A nanobody against the adaptor protein ClpS

ClpS is a bacterial adaptor that delivers proteins to the ATP-dependent Clp protease for degradation. The site considered here combines a polar loop with helices bearing aromatic, aliphatic and polar side chains.

Target sequence: MGIGFEVEVEKDVQTYIPAKVVVYNDDWHTFEEVIYQIMKAIKCDLETAQNLTWEIHTKGKAVVYEGDFEEALKVANILEEIDLSVEIIL

Starting nanobody sequence: QWQLVESGGGLVQAGGSLRLSCTASGFILRNLVIGWYRQTAGNEREWVAFILGLGFTIYADSVKGRFTISRDNAKNTVYLQMNSLKPEDTAVYYCAATAKMSEGGYHWGQGTPVTVSS

Predicted complex (target, then binder):
């Protein structure tokens, strides 16, 4: 009888790594493309996405998500589906 | 061929009101990002108020509660109602329209001067 003492990694104590997802302005997207992709990525309402899109437009960039690093990676991947310029900052 | 033409500027005493108009010709404002910048002597243009393509309005903090932007699609015109004017609102006001995220894609009017006397 073999002894299986594979220790199941304790998933309940996950390391929360704070991260910010930054989107930069560019020369080829429309406001609507950016607005809808932000809504898809961070699951926000239209008003929030329009405010963030306006900030990207006027300030050149915006932090669109702040939270756990693993979720930030998912957000960034969705934003990059339409070739938005994205940076994750830890 | 296409133009944005501003009107309604002028001299007004502090506390007064003005209504700026901007009419487009040669293209349609519906669904564009359209609004107003202003510029004081020796400074960069700063945005004031805009209507985004989906109808959302946004205001610079310095004008919130005093200025109201609106659009009349039938007249292809955008308005800026400017209330409770202050001497620091003195500037040349420019109508600006775009469909793209780049600030270099704006179509600009010639500007209309506004002077607010103390």
């Amino acid at each position: 009888m073999g002894i299986g003492f594979e220790v199941e990694v304790e998933k309940d104590v996950q390391t929360y790594i704070p991260a910010k997802v930054v989107v930069y302005n560019d020369d080829w997207h429309t406001f609507e493309e950016v607005i809808y992709q932000i809504m898809k990525a961070i699951k926000c309402d239209l008003e929030t996405a329009q405010n963030l899109t306006w900030e990207i437009h006027t300030k050149g960039k915006a932090v669109v998500y702040e939270g756990d690093f693993e979720e930030a990676l998912k957000v960034a991947n969705i934003l990059e589906e339409i070739d938005l310029s994205v940076e994750i900052i830890l | 061929q296409w133009q944005l033409v501003e009107s309604g500027g002028g001299l007004v005493q502090a506390g007064g009101s003005l209504r700026l108009s901007c009419t487009a010709s040669g293209f349609i404002l519906r669904n564009l990002v359209i609004g107003w910048y202003r510029q004081t002597a020796g400074n960069e243009r700063e945005w004031v108020a805009f209507i985004l393509g989906l109808g959302f309005t946004i205001y610079a903090d310095s004008v919130k509660g005093r200025f109201t932007i609106s659009r009349d699609n039938a007249k292809n015109t955008v308005y800026l109602q400017m209330n409770s004017l202050k001497p620091e609102d003195t500037a040349v006001y420019y109508c600006a329209a775009t469909a793209k995220m780049s600030e270099g894609g704006y179509h600009w009017g010639q500007g209309t001067p506004v002077t607010v006397s103390s």

Residues are numbered sequentially along each chain, without an antibody numbering scheme. None of these nanobodies has been made or assayed, and all structures and binding effects are predictions.

The first mutant puts asparagine in place of Leu54 and tyrosine in place of Ile58 in the binding loop CDR2, with leucine in place of Lys100 and histidine in place of Tyr106 in CDR3. Leu54 touches target Glu32, Ile35 and Tyr36, Ile58 touches target Trp54, Lys100 meets target Thr30, and Tyr106 hydrogen-bonds to target His57. The predicted verdict is strongly destabilizing for binding, so the starting design remains the running best. No reliable pose emerges, and the loss cannot be assigned to one replacement.

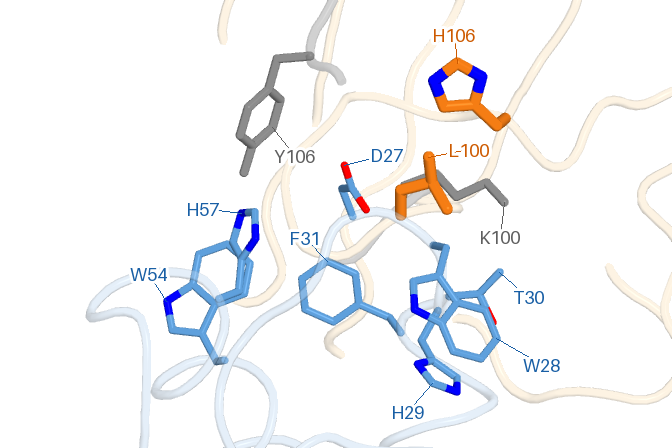
Leucine in place of Lys100 and histidine in place of Tyr106 near target Thr30 and His57, with old side chains gray, new ones orange and target residues blue. The close-ups each come from a single predicted structure, whose polar contacts are dashed; a bond that most other predictions lack is treated as absent in the text.

The next mutant has serine in place of Leu52, tyrosine in place of Leu54, asparagine in place of Ser102 and tryptophan in place of Tyr106. Leu52 rests on target Gln50 and Trp54, and Leu54 on the patch around target Ile35. Ser102 and Tyr106 hydrogen-bond to target Asp27 and His57, respectively. The modelled interaction loses much of its strength against the running best. The complex is too uncertain for contacts to explain why.

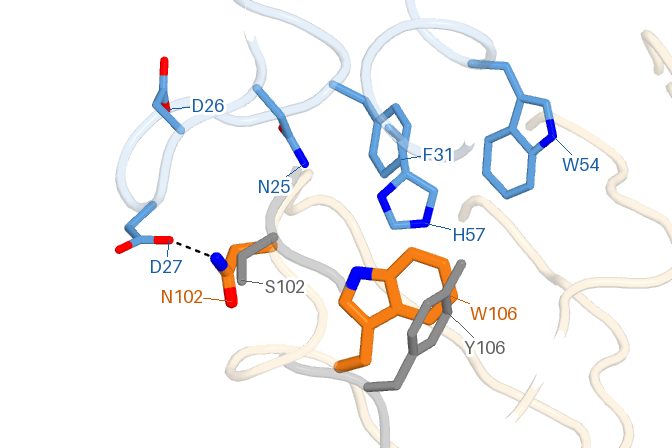
Asparagine in place of Ser102 and tryptophan in place of Tyr106, with target Asp27 and His57.

Phenylalanine in place of Tyr106 removes only the hydroxyl from a residue that lies against target His57 and hydrogen-bonds to it. This is predicted to strongly disfavor complex formation. Although no dependable pose results, so small a chemical change suggests that the hydrogen bond matters.

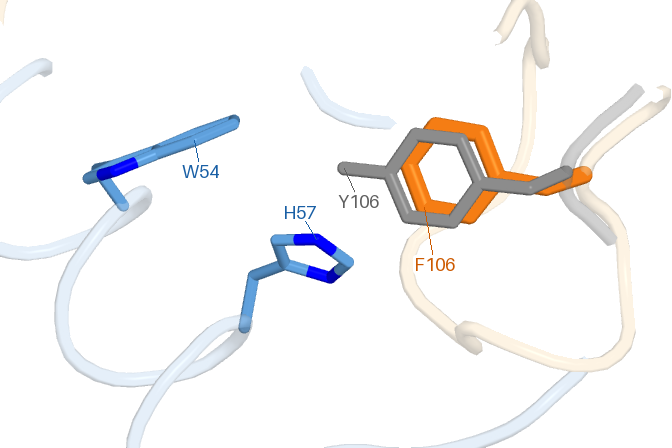
Phenylalanine in place of Tyr106, with target Trp54 and His57.

Another mutant combines histidine in place of Phe56, tyrosine in place of Met101, asparagine in place of Ser102 and glutamine in place of Glu103. Phe56, in CDR2, covers target Glu47, Gln50 and Asn51. In CDR3, Met101 sits among target His29, Phe31, Val34, Thr53, Ile56 and His57, while Ser102 bonds to target Asp27 and Glu103 touches target His57. The mutant is flagged as far looser in predicted binding than the running best. Its pose is unresolved; tyrosine may be too bulky for the methionine's pocket, but that effect is not isolated.

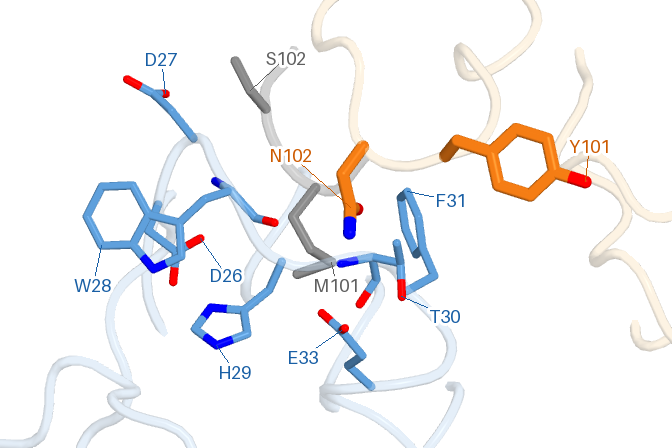
Tyrosine in place of Met101 and asparagine in place of Ser102, laid onto the earlier design's pose beside target Asp27, His29 and Phe31.

Leucine in place of Met101 changes only the occupant of that pocket, whose backbone hydrogen-bonds to target Asn25, His29 and His57. Computed against the running best, the outcome is negative for binding. Leucine touches target Asn25, Val34 and Ile56, but loses the bond to Asn25 and the packing against His29, Phe31, Thr53 and His57. A shorter, branched side chain probably fills the space less well than flexible methionine.

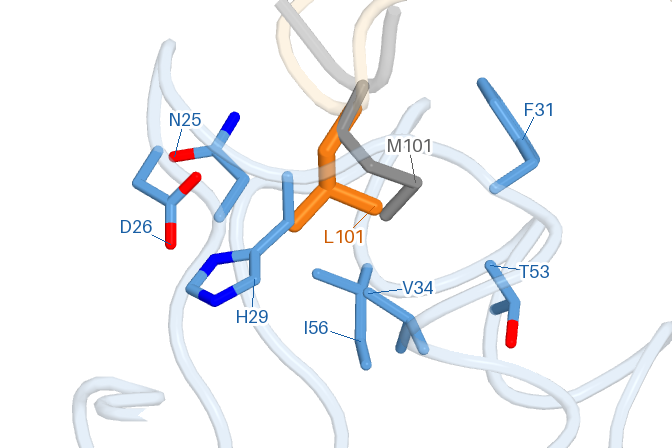
Leucine in place of Met101, among target Asn25, His29, Phe31, Val34, Thr53 and Ile56.

Lysine in place of Ala99 lengthens a CDR3 residue that only grazes target Thr30 and Phe31. Versus the running best, this mutant is predicted to be the stronger binder, and it is carried forward. Lys99 lies against target Thr30 and forms a backbone-to-backbone hydrogen bond with target Phe31. No salt bridge appears, so the gain may come from closer seating of the loop more than from charge.

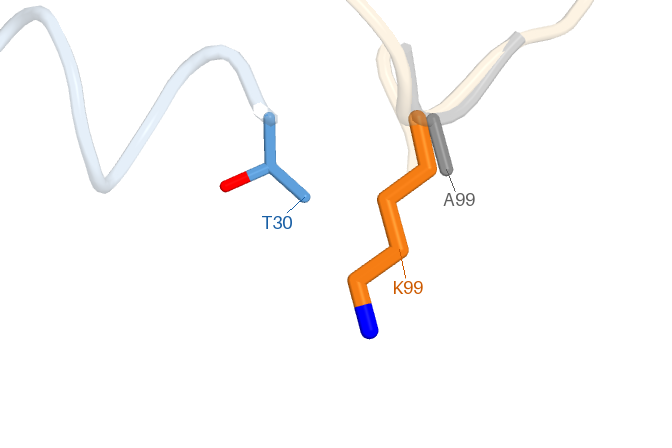
Lysine in place of Ala99, beside target Thr30.

The next mutant carries isoleucine in place of Gly53, phenylalanine in place of Leu54, asparagine in place of Phe56 and threonine in place of Glu103. Gly53 brushes target Glu32, Leu54 meets target Glu32, Ile35 and Tyr36, Phe56 covers target Glu47 and Gln50, and Glu103 skims target His57 and Thr58. The predicted verdict is stabilizing for binding, and all four replacements enter the running best.

Ile53 now reaches target Phe31. Phe54 keeps the leucine's partners, adds target Leu46 and Gln50, and hydrogen-bonds to Gln50 through the backbone. Asn56 touches target Gln50, Thr103 remains peripheral, and Lys99 and Lys100 lose contacts with target Thr30 and Trp28, respectively. Fuller coverage of the helices plausibly explains the gain, though the credit belongs to the group.

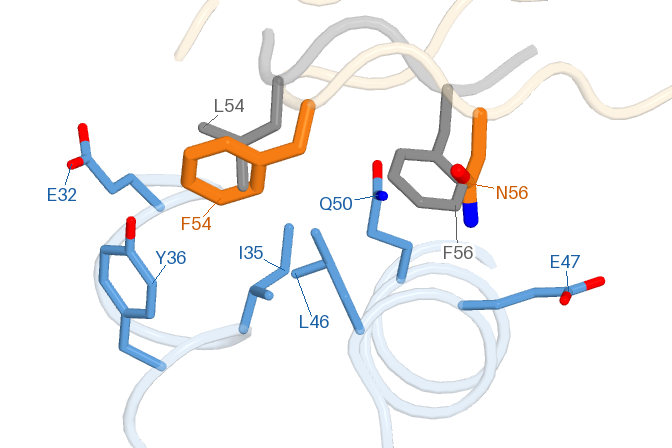
Phenylalanine in place of Leu54 and asparagine in place of Phe56, with target Ile35, Tyr36, Leu46 and Gln50.

Arginine in place of Lys100 keeps the charge of a residue now only lightly touching target His29, Thr30, Phe31 and His57. The modelled interaction keeps about the strength of the running best, which stays unchanged. Arginine hydrogen-bonds to the backbone of target Trp28 and rests on target Thr30, gains perhaps offset by the cost of ordering a long side chain.

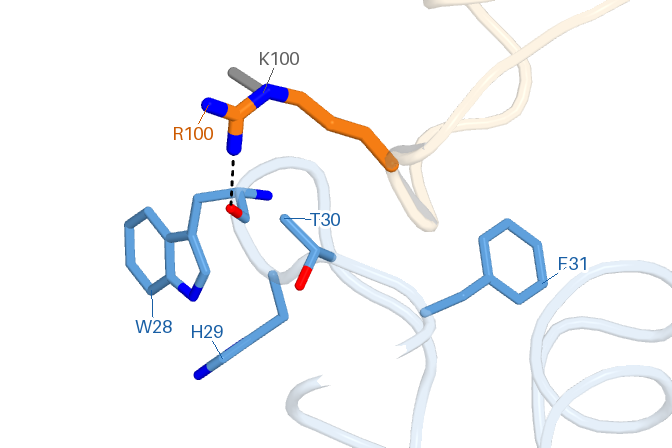
Arginine in place of Lys100, with target Trp28, His29, Thr30 and Phe31.

Proline in place of Ile53 constrains the CDR2 backbone where it meets target Phe31. This is expected to leave complex formation essentially unaffected, and isoleucine stays. Proline touches target Phe31, Glu32 and Ile35, suggesting that either nonpolar shape can serve.

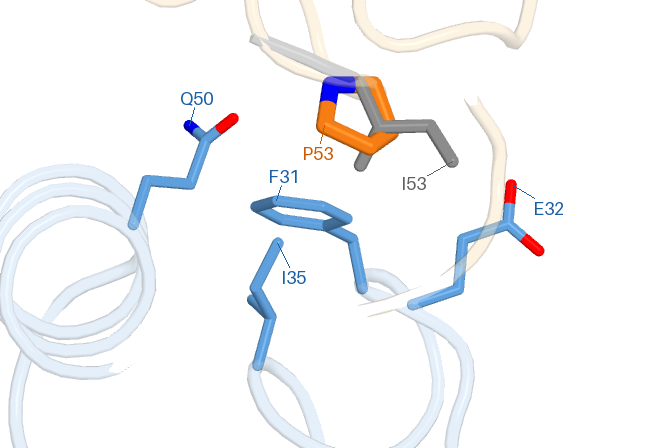
Proline in place of Ile53, with target Phe31, Glu32 and Ile35.

Leucine in place of Phe50 exchanges an aromatic ring for an aliphatic chain where CDR2 contacts target Trp54. The prediction flags it as far looser than the running best. No trustworthy pose is found, but the target's broad indole ring may need a large, flat partner.

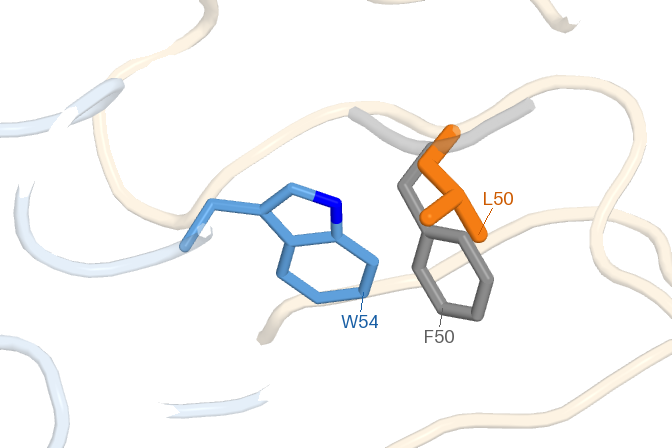
Leucine in place of Phe50, beside target Trp54.

Asparagine in place of Phe54 puts a small amide where the ring spans target Glu32, Ile35, Tyr36, Leu46 and Gln50. Computed against the running best, the outcome is negative for binding. Asparagine makes only a hydrogen bond to target Tyr36, while binder Ile53 picks up target Glu32, Ile35 and Tyr36. Apparently neither makes up for the ring on this largely hydrophobic patch.

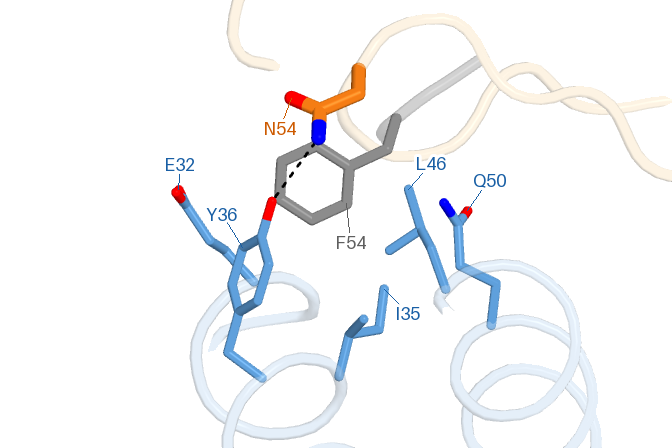
Asparagine in place of Phe54, with target Glu32, Ile35, Tyr36, Leu46 and Gln50.

Leucine in place of Met101 recurs on the present running best, where methionine still lies between the target's loop and helices. Versus that design, the mutant is predicted to be much the weaker binder. Leucine again loses the hydrogen bond to target Asn25 and packing against target His29, Phe31, Thr53 and His57, suggesting that shape matters here beyond hydrophobicity.

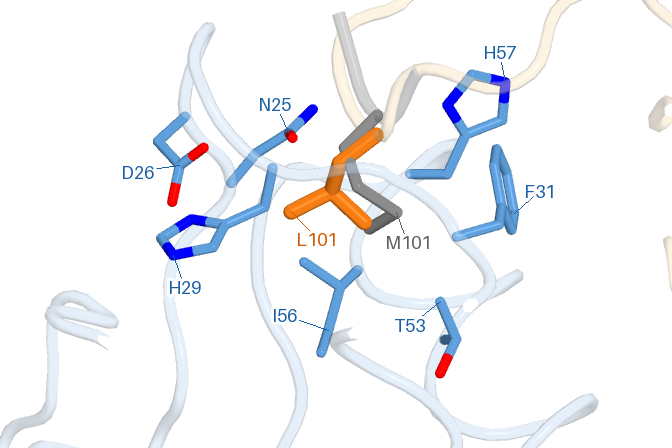
Leucine in place of Met101, with target Asn25, His29, Phe31, Thr53 and His57.

Glutamine in place of Ile58 brings a polar group to a CDR2 position resting on target Trp54. The predicted verdict is stabilizing for binding, and this mutant becomes the running best. Gln58 keeps that contact and adds a hydrogen bond to target Asn51. Nearby, Ile53 gains contact with target Glu32, and Asn56 a backbone hydrogen bond with target Gln50. Glutamine probably suits this border because its methylenes can lie on the ring while its amide reaches a polar partner.

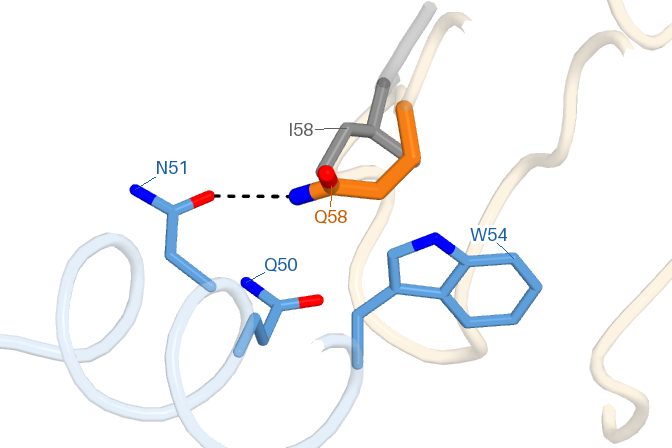
Glutamine in place of Ile58, with target Gln50, Asn51 and Trp54.

A further mutant has histidine in place of Asn56, leucine in place of both Lys100 and Met101, and threonine in place of Ser102. Asn56 hydrogen-bonds to target Gln50 and Asn51, Lys100 skims the target loop, Met101 fills its pocket, and Ser102 bonds to target Asp26 and Asp27. The modelled interaction loses a great deal of strength against the running best. His56 keeps the bond to target Asn51 but not Gln50, Leu100 stays marginal, Leu101 packs against only target Asn25 and Ile56, and Thr102 loses the bond to target Asp27. Given its effect alone, the methionine replacement probably contributes; the others' shares are unknown.

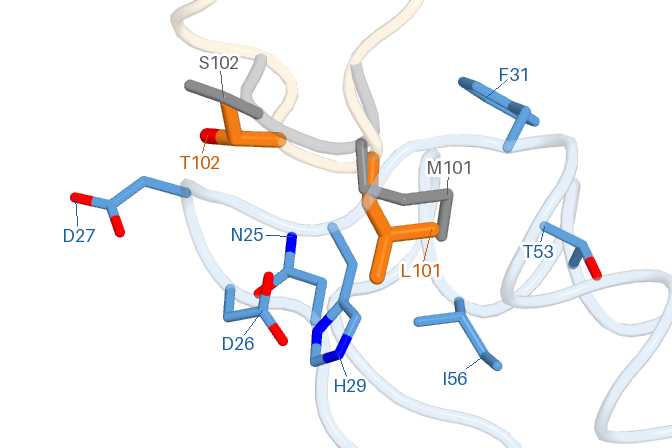
Leucine in place of Met101 and threonine in place of Ser102, with target Asn25, Asp26, Asp27 and Ile56.

Phenylalanine in place of Leu52 enlarges a CDR2 side chain lying on target Gln50 and Trp54. This is predicted to strongly disfavor complex formation. The ring keeps those partners and adds target Phe31 and Ile35, and Lys99 and Lys100 gain contacts with the target loop. However, binder Phe54 and Asn56 lose their backbone hydrogen bonds with target Gln50, and Phe54 its packing there. The extra bulk seems to dislodge well-placed neighbors.

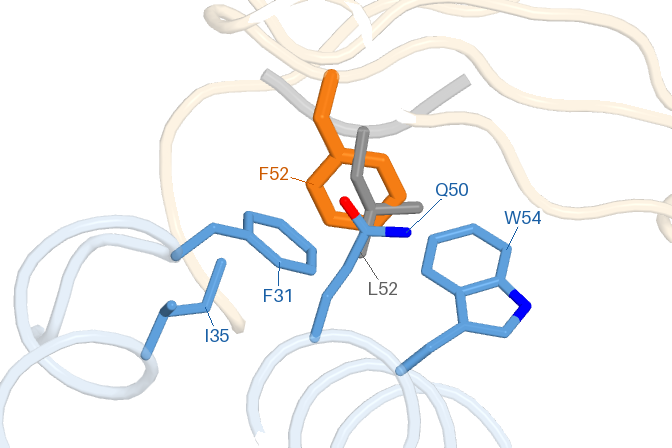
Phenylalanine in place of Leu52, with target Phe31, Ile35, Gln50 and Trp54.

Tyrosine in place of Phe54 adds a hydroxyl to the ring covering target Glu32, Ile35, Tyr36, Leu46 and Gln50. The prediction flags it as probably indistinguishable from the running best, and phenylalanine stays. Tyrosine retains only the packing against target Ile35, Leu46 and Gln50, which may be the important part of the patch.

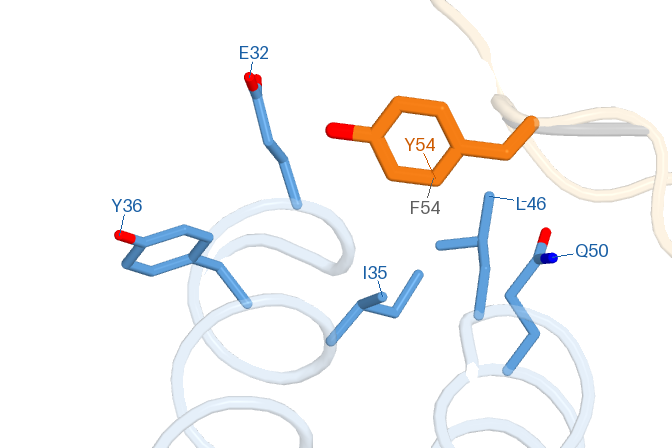
Tyrosine in place of Phe54, with target Glu32, Ile35, Tyr36, Leu46 and Gln50.

The best design overall differs from the start by Ile53, Phe54, Asn56, Gln58, Lys99 and Thr103. Its interface is confidently modelled, and its predicted binding is far better than that of the starting nanobody.

Final nanobody sequence: QWQLVESGGGLVQAGGSLRLSCTASGFILRNLVIGWYRQTAGNEREWVAFILIFGNTQYADSVKGRFTISRDNAKNTVYLQMNSLKPEDTAVYYCAATKKMSTGGYHWGQGTPVTVSS

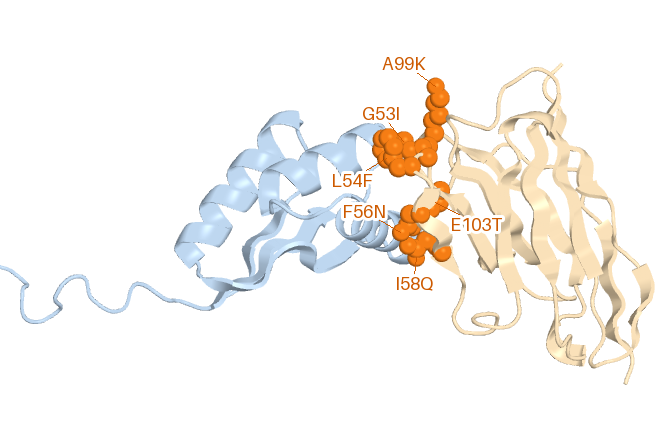
The whole final complex, with the target pale blue, the binder pale orange and side chains that differ from the start as orange spheres.

Against ClpS, the predictions favor a CDR3 with methionine at 101 to fill the pocket and tyrosine at 106 to hydrogen-bond to target His57. They prefer lysine to alanine at 99, where the backbone pairs with target Phe31. Ser102 bonds to target Asp26 and Asp27, although its contribution is never isolated, and position 100 accepts lysine or arginine.

In CDR2, they favor phenylalanine at 50 and leucine at 52 against target Trp54, an aromatic ring at 54 over target Ile35, Leu46 and Gln50, and glutamine at 58 reaching target Asn51. Isoleucine or proline serves at 53, while asparagine at 56 is supported only as part of a group. The replacements they most clearly advise against are leucine at 50 or 101, phenylalanine at 52 or 106, and asparagine at 54.